A nanobody against a Kaiserbacteria acylphosphatase

The starting design was a 126-residue nanobody modelled against an acylphosphatase from Candidatus Kaiserbacteria. All structures and changes in binding were computed, not measured. Residues are numbered sequentially along each chain, without an antibody numbering scheme.

Target sequence: MLTELHAVISGKVQGVGYRDFVRANAEELGLKGWVKNKSDDTVEILAQGYPEKLRAFSELLQEGSVLAKVSGVATEFRTPKILYDDFSVKA

Starting design: QVQLQESGGGLVQAGGSLRLSCAASGGTIIVSDMAWFRQAPGKAREFAAGISWSGDFTDYEDSVKGRFTISRDNAKNTMYLQMNSLKPEDTAVYYCAAEIRRYSPRTGRWVGRNYWGKGTQVTVSS

Modelled complex:
């Protein structure tokens, strides 16, 4: 069943290649949605796909890019209301 | 197959210097951001120093700032760590980490994953 993951990533996660790491891995897993930096220094992600792909993706979010220092990953799984057709990096 | 190979570790007296190298190899790859982590006996692995793909951004743990210098040579896919004024608490296995991108025929795009070397021992005697 198609599922939507909403995630907020805490730590030293901006300016360290984290959004591009997220986008590249989401595309490899066939996920749709977006990733963006927030003004409170977190990274916000919305990803849509099948649950096994979203679980693999969640592990990558915790690992992070090489320069990132992830201190927290807050997640919520929900039913998509709007379907995305790509995975984009928002400014 | 992708490999990260560390070298330059060894035994040195306190106050001395060592220079670590980490070379990435394995087929058609793009080496992106790289970092050194270290693990002292009985302790968790910790970030020591990192460098972005372009070299424009570097980051250091407070305990090594001013003593360690990270650099890279992208023509050789090699990262270096110059360690000066070494202290006994710097004794650890030093691991190279890198985001390495490989081409995905399925998506037509380059995909980065994190790779780790096997580590090189640094021992600083008092």
């Amino acid at each position: 069943m198609l599922t939507e993951l909403h995630a907020v990533i805490s730590g030293k996660v901006q300016g360290v290649g984290y959004r591009d790491f997220v986008r590249a891995n989401a595309e490899e897993l066939g996920l749709k949605g977006w990733v963006k930096n927030k003004s409170d220094d977190t990274v916000e992600i919305l990803a849509q796909g099948y649950p096994e792909k979203l679980r693999a993706f969640s592990e990558l979010l915790q690992e992070g890019s090489v320069l990132a220092k992830v201190s927290g990953v807050a997640t919520e799984f929900r039913t998509p209301k709007i379907l995305y057709d790509d995975f984009s990096v928002k400014a | 197959q992708v490999q990260l190979q560390e070298s330059g570790g060894g035994l040195v007296q306190a106050g001395g210097s060592l220079r670590l190298s980490c070379a990435a190899s394995g087929g058609t790859i793009i080496v992106s951001d790289m970092a050194w982590f270290r693990q002292a006996p009985g302790k968790a692995r910790e970030f020591a120093a990192g460098i972005s793909w372009s070299g424009d951004f570097t980051d250091y743990e407070d305990s090594v700032k001013g003593r360690f210098t990270i650099s890279r040579d992208n023509a050789k896919n090699t990262m270096y760590l110059q360690m000066n004024s070494l202290k006994p608490e710097d004794t650890a296995v030093y691991y190279c980490a890198a985001e390495i991108r490989r081409y995905s025929p399925r998506t037509g795009r380059w995909v980065g994953r994190n790779y780790w070397g096997k580590g090189t021992q640094v021992t600083v005697s008092s």

The nanobody's CDR3 lay along a target helix, forming salt bridges from Arg101, Arg106 and Arg109 to the target's Asp20, Glu28 and Glu27, respectively. Binder Arg113 and the backbone of Gly112 hydrogen-bonded to target Asn25, while binder Asn114 reached target Glu63, Gly64 and Val66. Further along, target Leu67 rested against binder Asp33 and Phe57, and target Lys69 met binder Phe47, Asp59 and Glu61. Each candidate carried substitutions in the best nanobody so far, called the parent.

Judged against the parent, A35W in CDR1 conferred greatly diminished predicted binding. Ala35 had only grazed target Val66, and with tryptophan the complex could not be modelled reliably. The indole ring was probably too large for the space beside this target loop.

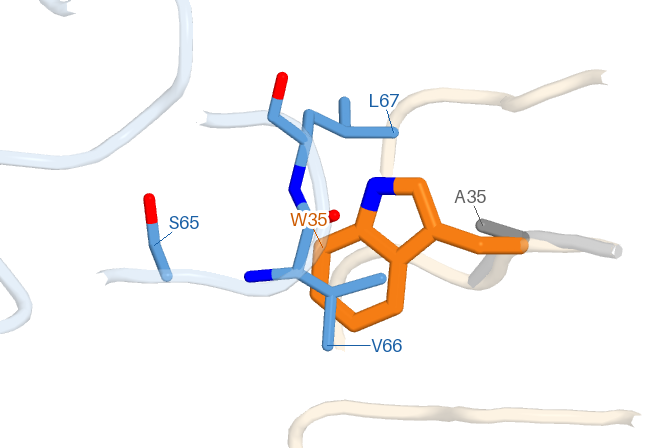
A35W is overlaid on the parent's pose, with the old side chain gray, the new one orange, and target Ser65, Val66 and Leu67 blue. These views use one predicted model apiece and draw its polar contacts as dashes; the discussion ignores those that don't recur across predictions.

Relative to the parent, G112L in CDR3 made the nanobody a better predicted binder. Glycine had offered a backbone hydrogen bond to target Asn25, whereas leucine packed against target Phe21 and Ala24. Binder Glu99 also settled against target Ser65 and Val66, Arg106 lost its salt bridge, and Arg109 no longer lay near the like charge of target Arg23. Covering a nonpolar patch on the helix plausibly explained the gain. This candidate became the parent.

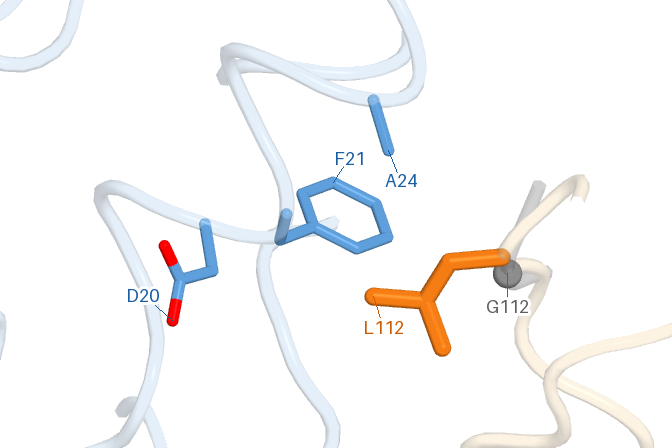
G112L is shown with target Asp20, Phe21 and Ala24.

With D33E, G50N, F57P and D59T, the nanobody was predicted to hold the target far less firmly. The first three positions had bordered target Leu67, and Asp59 had paired with target Lys12 and Lys69. No dependable arrangement emerged. Crowding or the loss of charge pairs may have contributed, but the effects could not be separated.

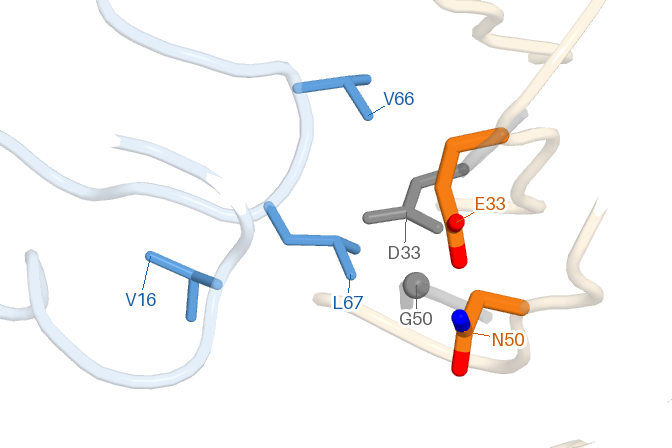
D33E and G50N are shown with target Val16, Val66 and Leu67.

A97T conferred diminished predicted binding compared with the parent. Alanine had just reached target Val66, and threonine packed against it. The closer contact did not explain the decline, although a branched, partly polar side chain may have fitted poorly there.

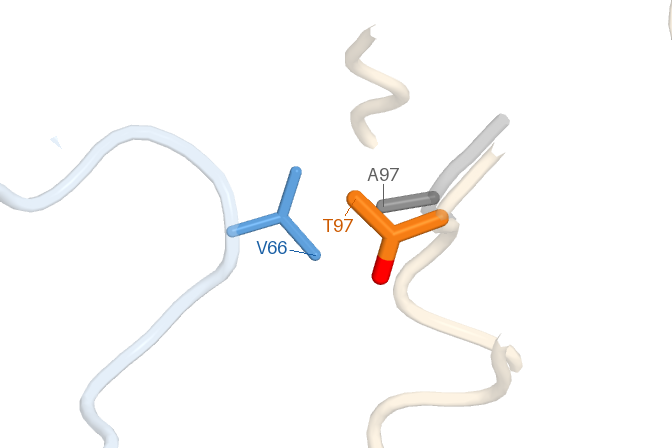
A97T is shown beside target Val66.

Together, A35I, A97F, V111K and N114V made the nanobody a far poorer predicted binder, with no reliable placement on the target. Two alanines near target Val66 were enlarged, and the valine against target Glu28 became charged. At position 114, valine could not reproduce asparagine's side-chain hydrogen bonding, where the parent had bonded to target Glu63 and the Gly64 backbone. Any of these changes could have mattered.

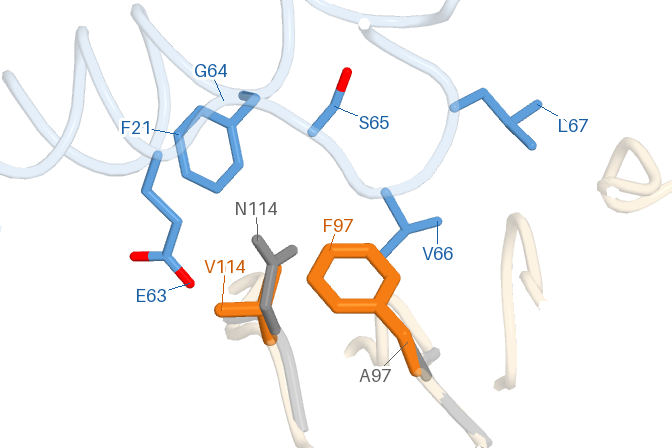
N114V and A97F are overlaid on the parent's pose near target Phe21 and Glu63 through Leu67.

With E99T, the nanobody was expected to hold the target much more firmly. Threonine gave up glutamate's packing against target Ser65 and Val66 but kept a hydrogen bond to the Val66 backbone. Binder Ala35 now packed against that valine, and Leu112 gained a backbone bond to target Asn25. A short, neutral side chain probably allowed closer seating without the cost of burying a charge. The substitution was carried forward with G112L.

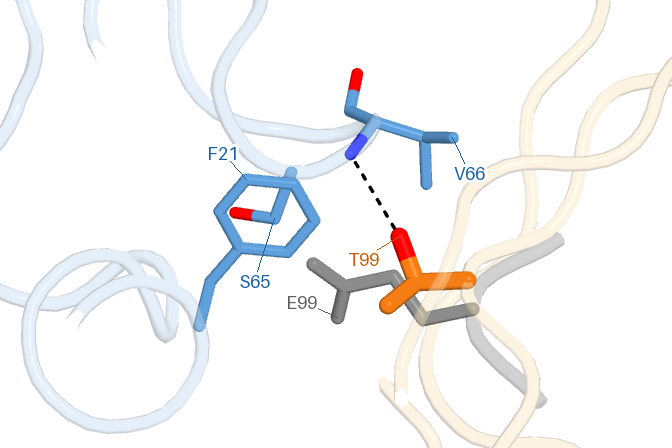
E99T is shown with target Phe21, Ser65 and Val66.

Against this new parent, R113P sharply diminished predicted binding. Arg113 had made a hydrogen bond to target Asn25 and a salt bridge to target Glu28, and the proline candidate yielded no trustworthy complex. Proline could supply neither interaction and may also have distorted CDR3.

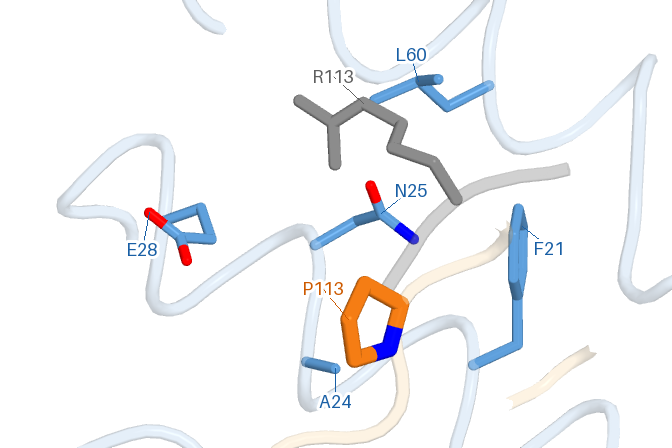
R113P is shown with target Phe21, Ala24, Asn25, Glu28 and Leu60.

R101Y left the nanobody a roughly equivalent predicted binder. In this parent, Arg101 lacked its original salt bridge and merely brushed target Ala24. Tyrosine made similarly faint contact with target Arg23 and Ala24, suggesting that the position contributed little. The parent was retained.

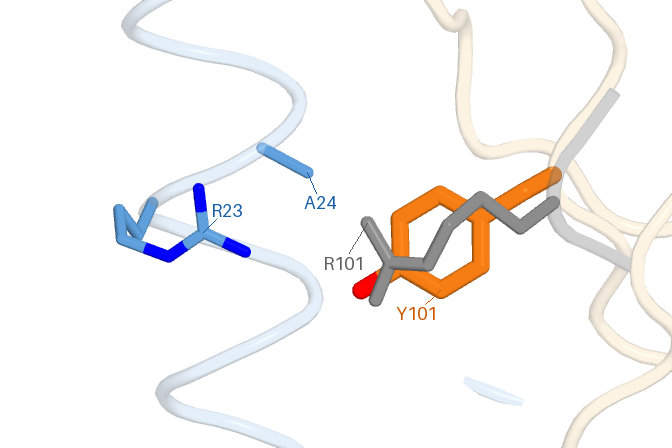
R101Y is shown with target Arg23 and Ala24.

With I51F, R109H, V111N and R113E, the modelled hold on the target was far weaker. Position 51 still skimmed target Leu67, His109 packed against target Glu27, and Asn111 kept valine's contact with target Glu28. Packing even increased at binder Phe57, Ala97 and Thr99. Glu113, however, lost both of arginine's polar interactions and brought a negative charge toward an acidic helix, a likely cause that this candidate did not isolate.

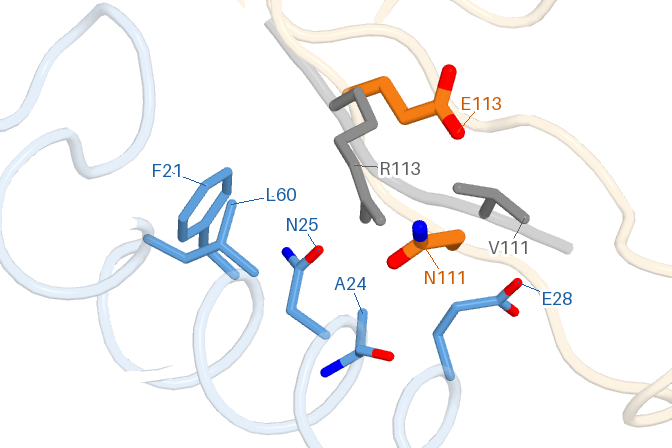
V111N and R113E are shown with target Phe21, Ala24, Asn25, Glu28 and Leu60.

Judged against the parent, R113L conferred much weaker predicted binding. Leucine made only glancing contact with target Phe21, Asn25 and Leu60. Its nonpolar surface apparently could not compensate for the lost hydrogen bond and salt bridge.

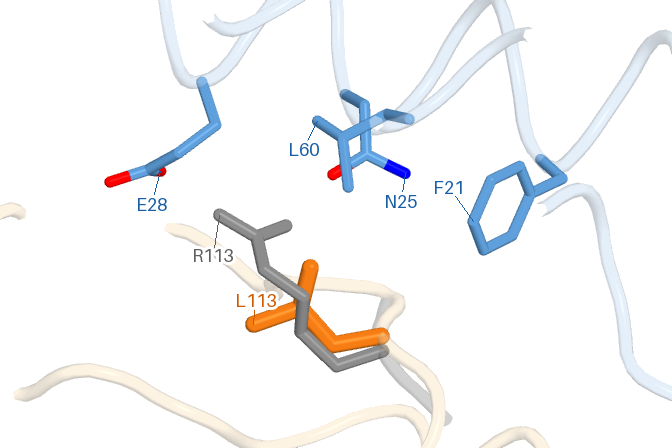
R113L is shown with target Phe21, Asn25, Glu28 and Leu60.

R113T made the nanobody a far poorer binder in the prediction. Threonine kept no consistent contact with the target. Although polar, it was uncharged and presumably too short to reach target Asn25 and Glu28. Along with the proline and leucine results, this suggested a need for arginine's combination of reach, charge and hydrogen-bond donors.

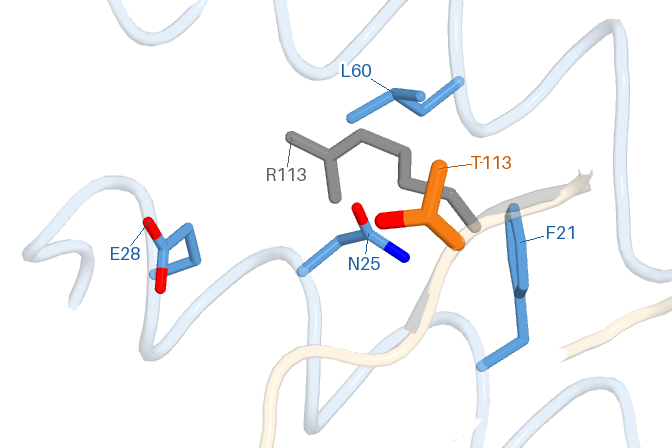
R113T is shown with target Phe21, Asn25, Glu28 and Leu60.

With F57P in CDR2, the nanobody was predicted to hold the target about as firmly as before. The ring's packing against target Leu67 disappeared, as did that of binder Ala35 against target Val66. Those contacts seemed dispensable here, though the structure did not reveal why. The substitution was not kept.

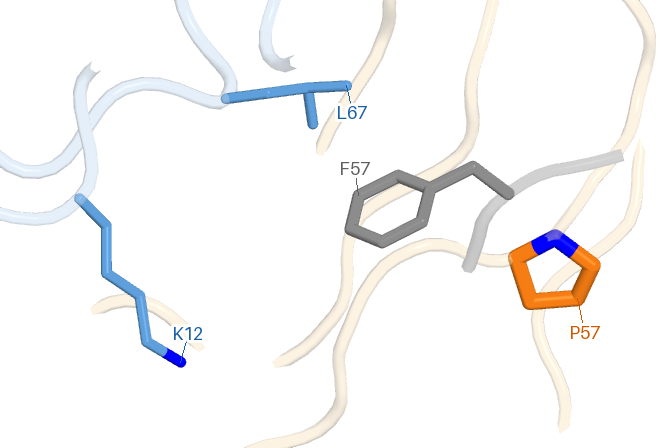
F57P is shown with target Lys12 and Leu67.

A35D greatly diminished computed binding relative to the parent. Alanine had been packed against target Val66, and with aspartate no credible binding arrangement was found. Burying a carboxylate beside a hydrophobic side chain was probably costly. As with tryptophan, the result pointed to a site suited to a small nonpolar residue.

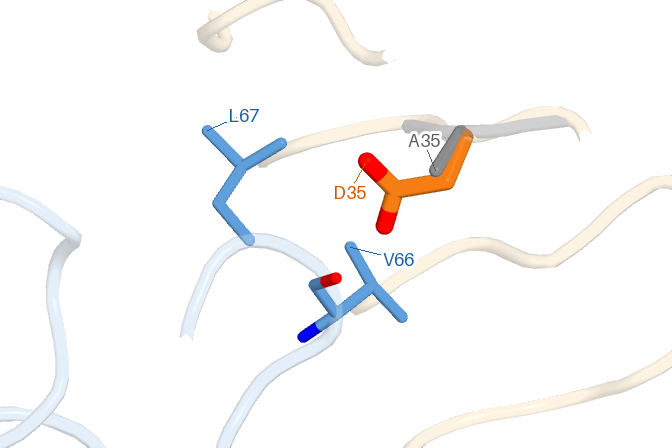
A35D is overlaid on the parent's pose beside target Val66 and Leu67.

L112S made the nanobody a much poorer predicted binder. Leucine's packing against target Phe21 and Ala24 and its backbone bond to target Asn25 all dwindled to marginal contacts. Serine, like the original glycine, seemed too small to cover this face of the helix.

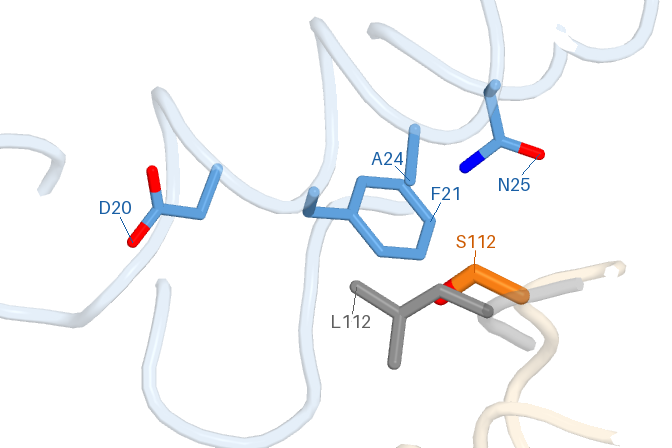
L112S is shown with target Asp20, Phe21, Ala24 and Asn25.

With I51A, the predicted hold on the target was essentially unchanged. Both residues made only slight contact with target Leu67, consistent with a minor role in recognition. Binder Phe57 gained packing against target Val16 without evident benefit, and the parent stayed in place.

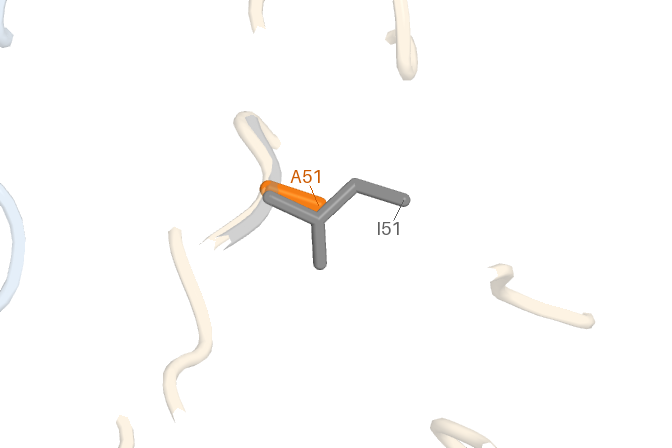
I51A is shown with no target residue near enough to be drawn.

Compared with the parent, D33R conferred greatly diminished predicted binding. Aspartate had rested against target Leu67. Arginine kept that contact, packed against target Val16 and Gly17, and hydrogen-bonded to the Val16 backbone, while binder Thr99 gained packing against target Ser65. These additions did not account for the result, though confining a large cation at the interface may have outweighed them.

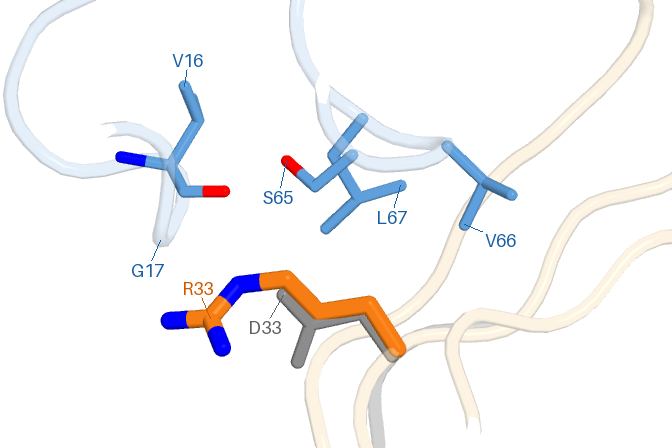
D33R is shown with target Val16, Gly17, Ser65, Val66 and Leu67.

The combination of I51Y, S52L, T99V and R113A made a far poorer predicted binder, which could not be positioned with confidence. It enlarged two residues at the edge of target Leu67, removed the hydroxyl from the threonine bonded to the target's Val66 backbone, and truncated Arg113. Earlier candidates made the loss of arginine a plausible cause, but not necessarily the only one.

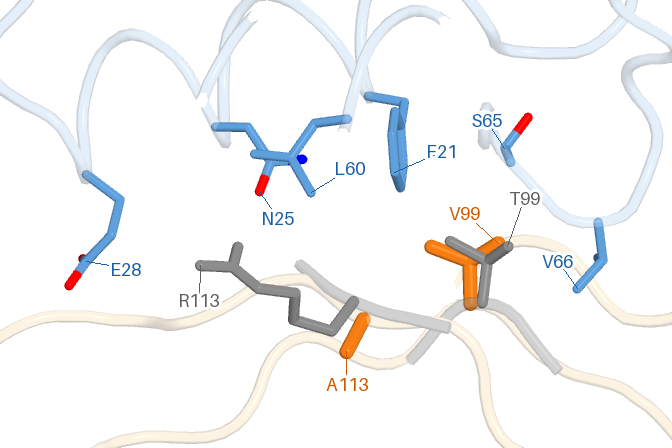
T99V and R113A are shown with target residues including Asn25, Glu28, Ser65 and Val66.

With D33G, S52N, F57Y and R101Y, the nanobody was predicted to hold the target more firmly. Gly33 gave up close packing against target Leu67, and Asn52, like serine, only grazed it. Tyr57 kept the aromatic contact with target Leu67 and extended it to Val16, while Tyr101 remained peripheral, near target Asp20 and Arg23. Binder Ala97, Thr99 and Asn114 gained packing against target Val66, Ser65 and Phe21, respectively. The surfaces seemed to fit more closely, although no single substitution could be credited. All four were kept.

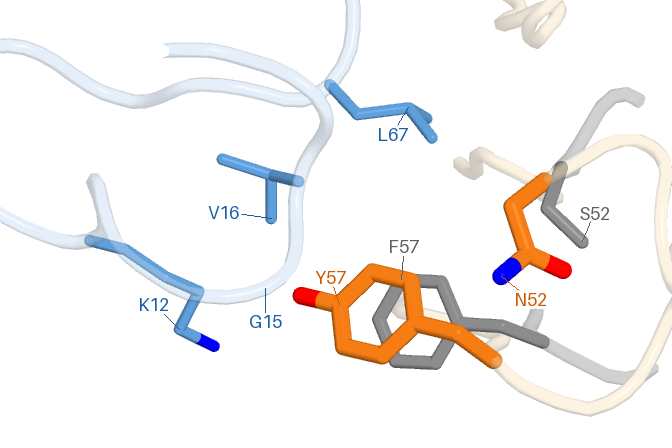
F57Y and S52N are shown with target Lys12, Gly15, Val16 and Leu67.

This last candidate was the best overall, combining D33G, S52N, F57Y, E99T, R101Y and G112L. Its predicted binding was far better than that of the starting design, and its interface was modelled with confidence.

Final design: QVQLQESGGGLVQAGGSLRLSCAASGGTIIVSGMAWFRQAPGKAREFAAGINWSGDYTDYEDSVKGRFTISRDNAKNTMYLQMNSLKPEDTAVYYCAATIYRYSPRTGRWVLRNYWGKGTQVTVSS

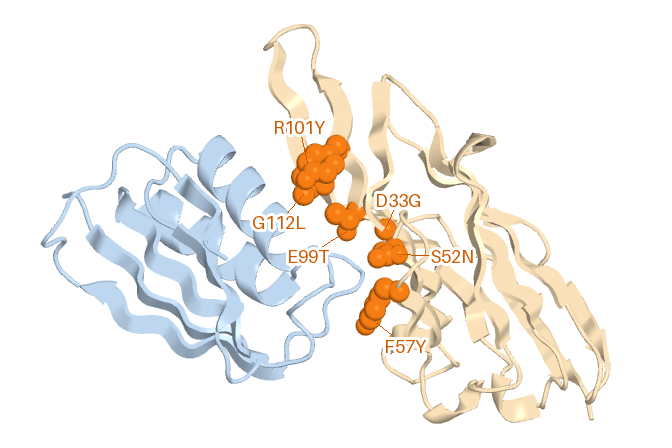
The final complex is shown with the target pale blue, the nanobody pale orange, and side chains that differ from the start as orange spheres.

Against the target helix, the predictions favored a hydrophobic residue next to a long cationic one. Binder Leu112 covered target Phe21 and Ala24, while Arg113 engaged target Asn25 and Glu28. Against the target loop around Val66, they favored compact side chains: alanine at binder positions 35 and 97, and a neutral hydrogen-bonding threonine at 99. Binder Asn114 bonded to target Glu63 and Gly64, and binder Asp59 paired with target Lys12 and Lys69, though neither was changed alone. Binder Phe47, Tyr57 and Val111 completed the packing, while positions 51, 57 and 101 tolerated the single substitutions tried.

The predictions disfavored replacing Arg113, shrinking Leu112, placing bulk or charge at position 35, enlarging Ala97, and having glutamate at 99 or arginine at 33. Additional contacts alone did not ensure better predicted binding. The favored designs covered the helix's nonpolar patch, paired with its neighboring polar groups, and left room for the target loop.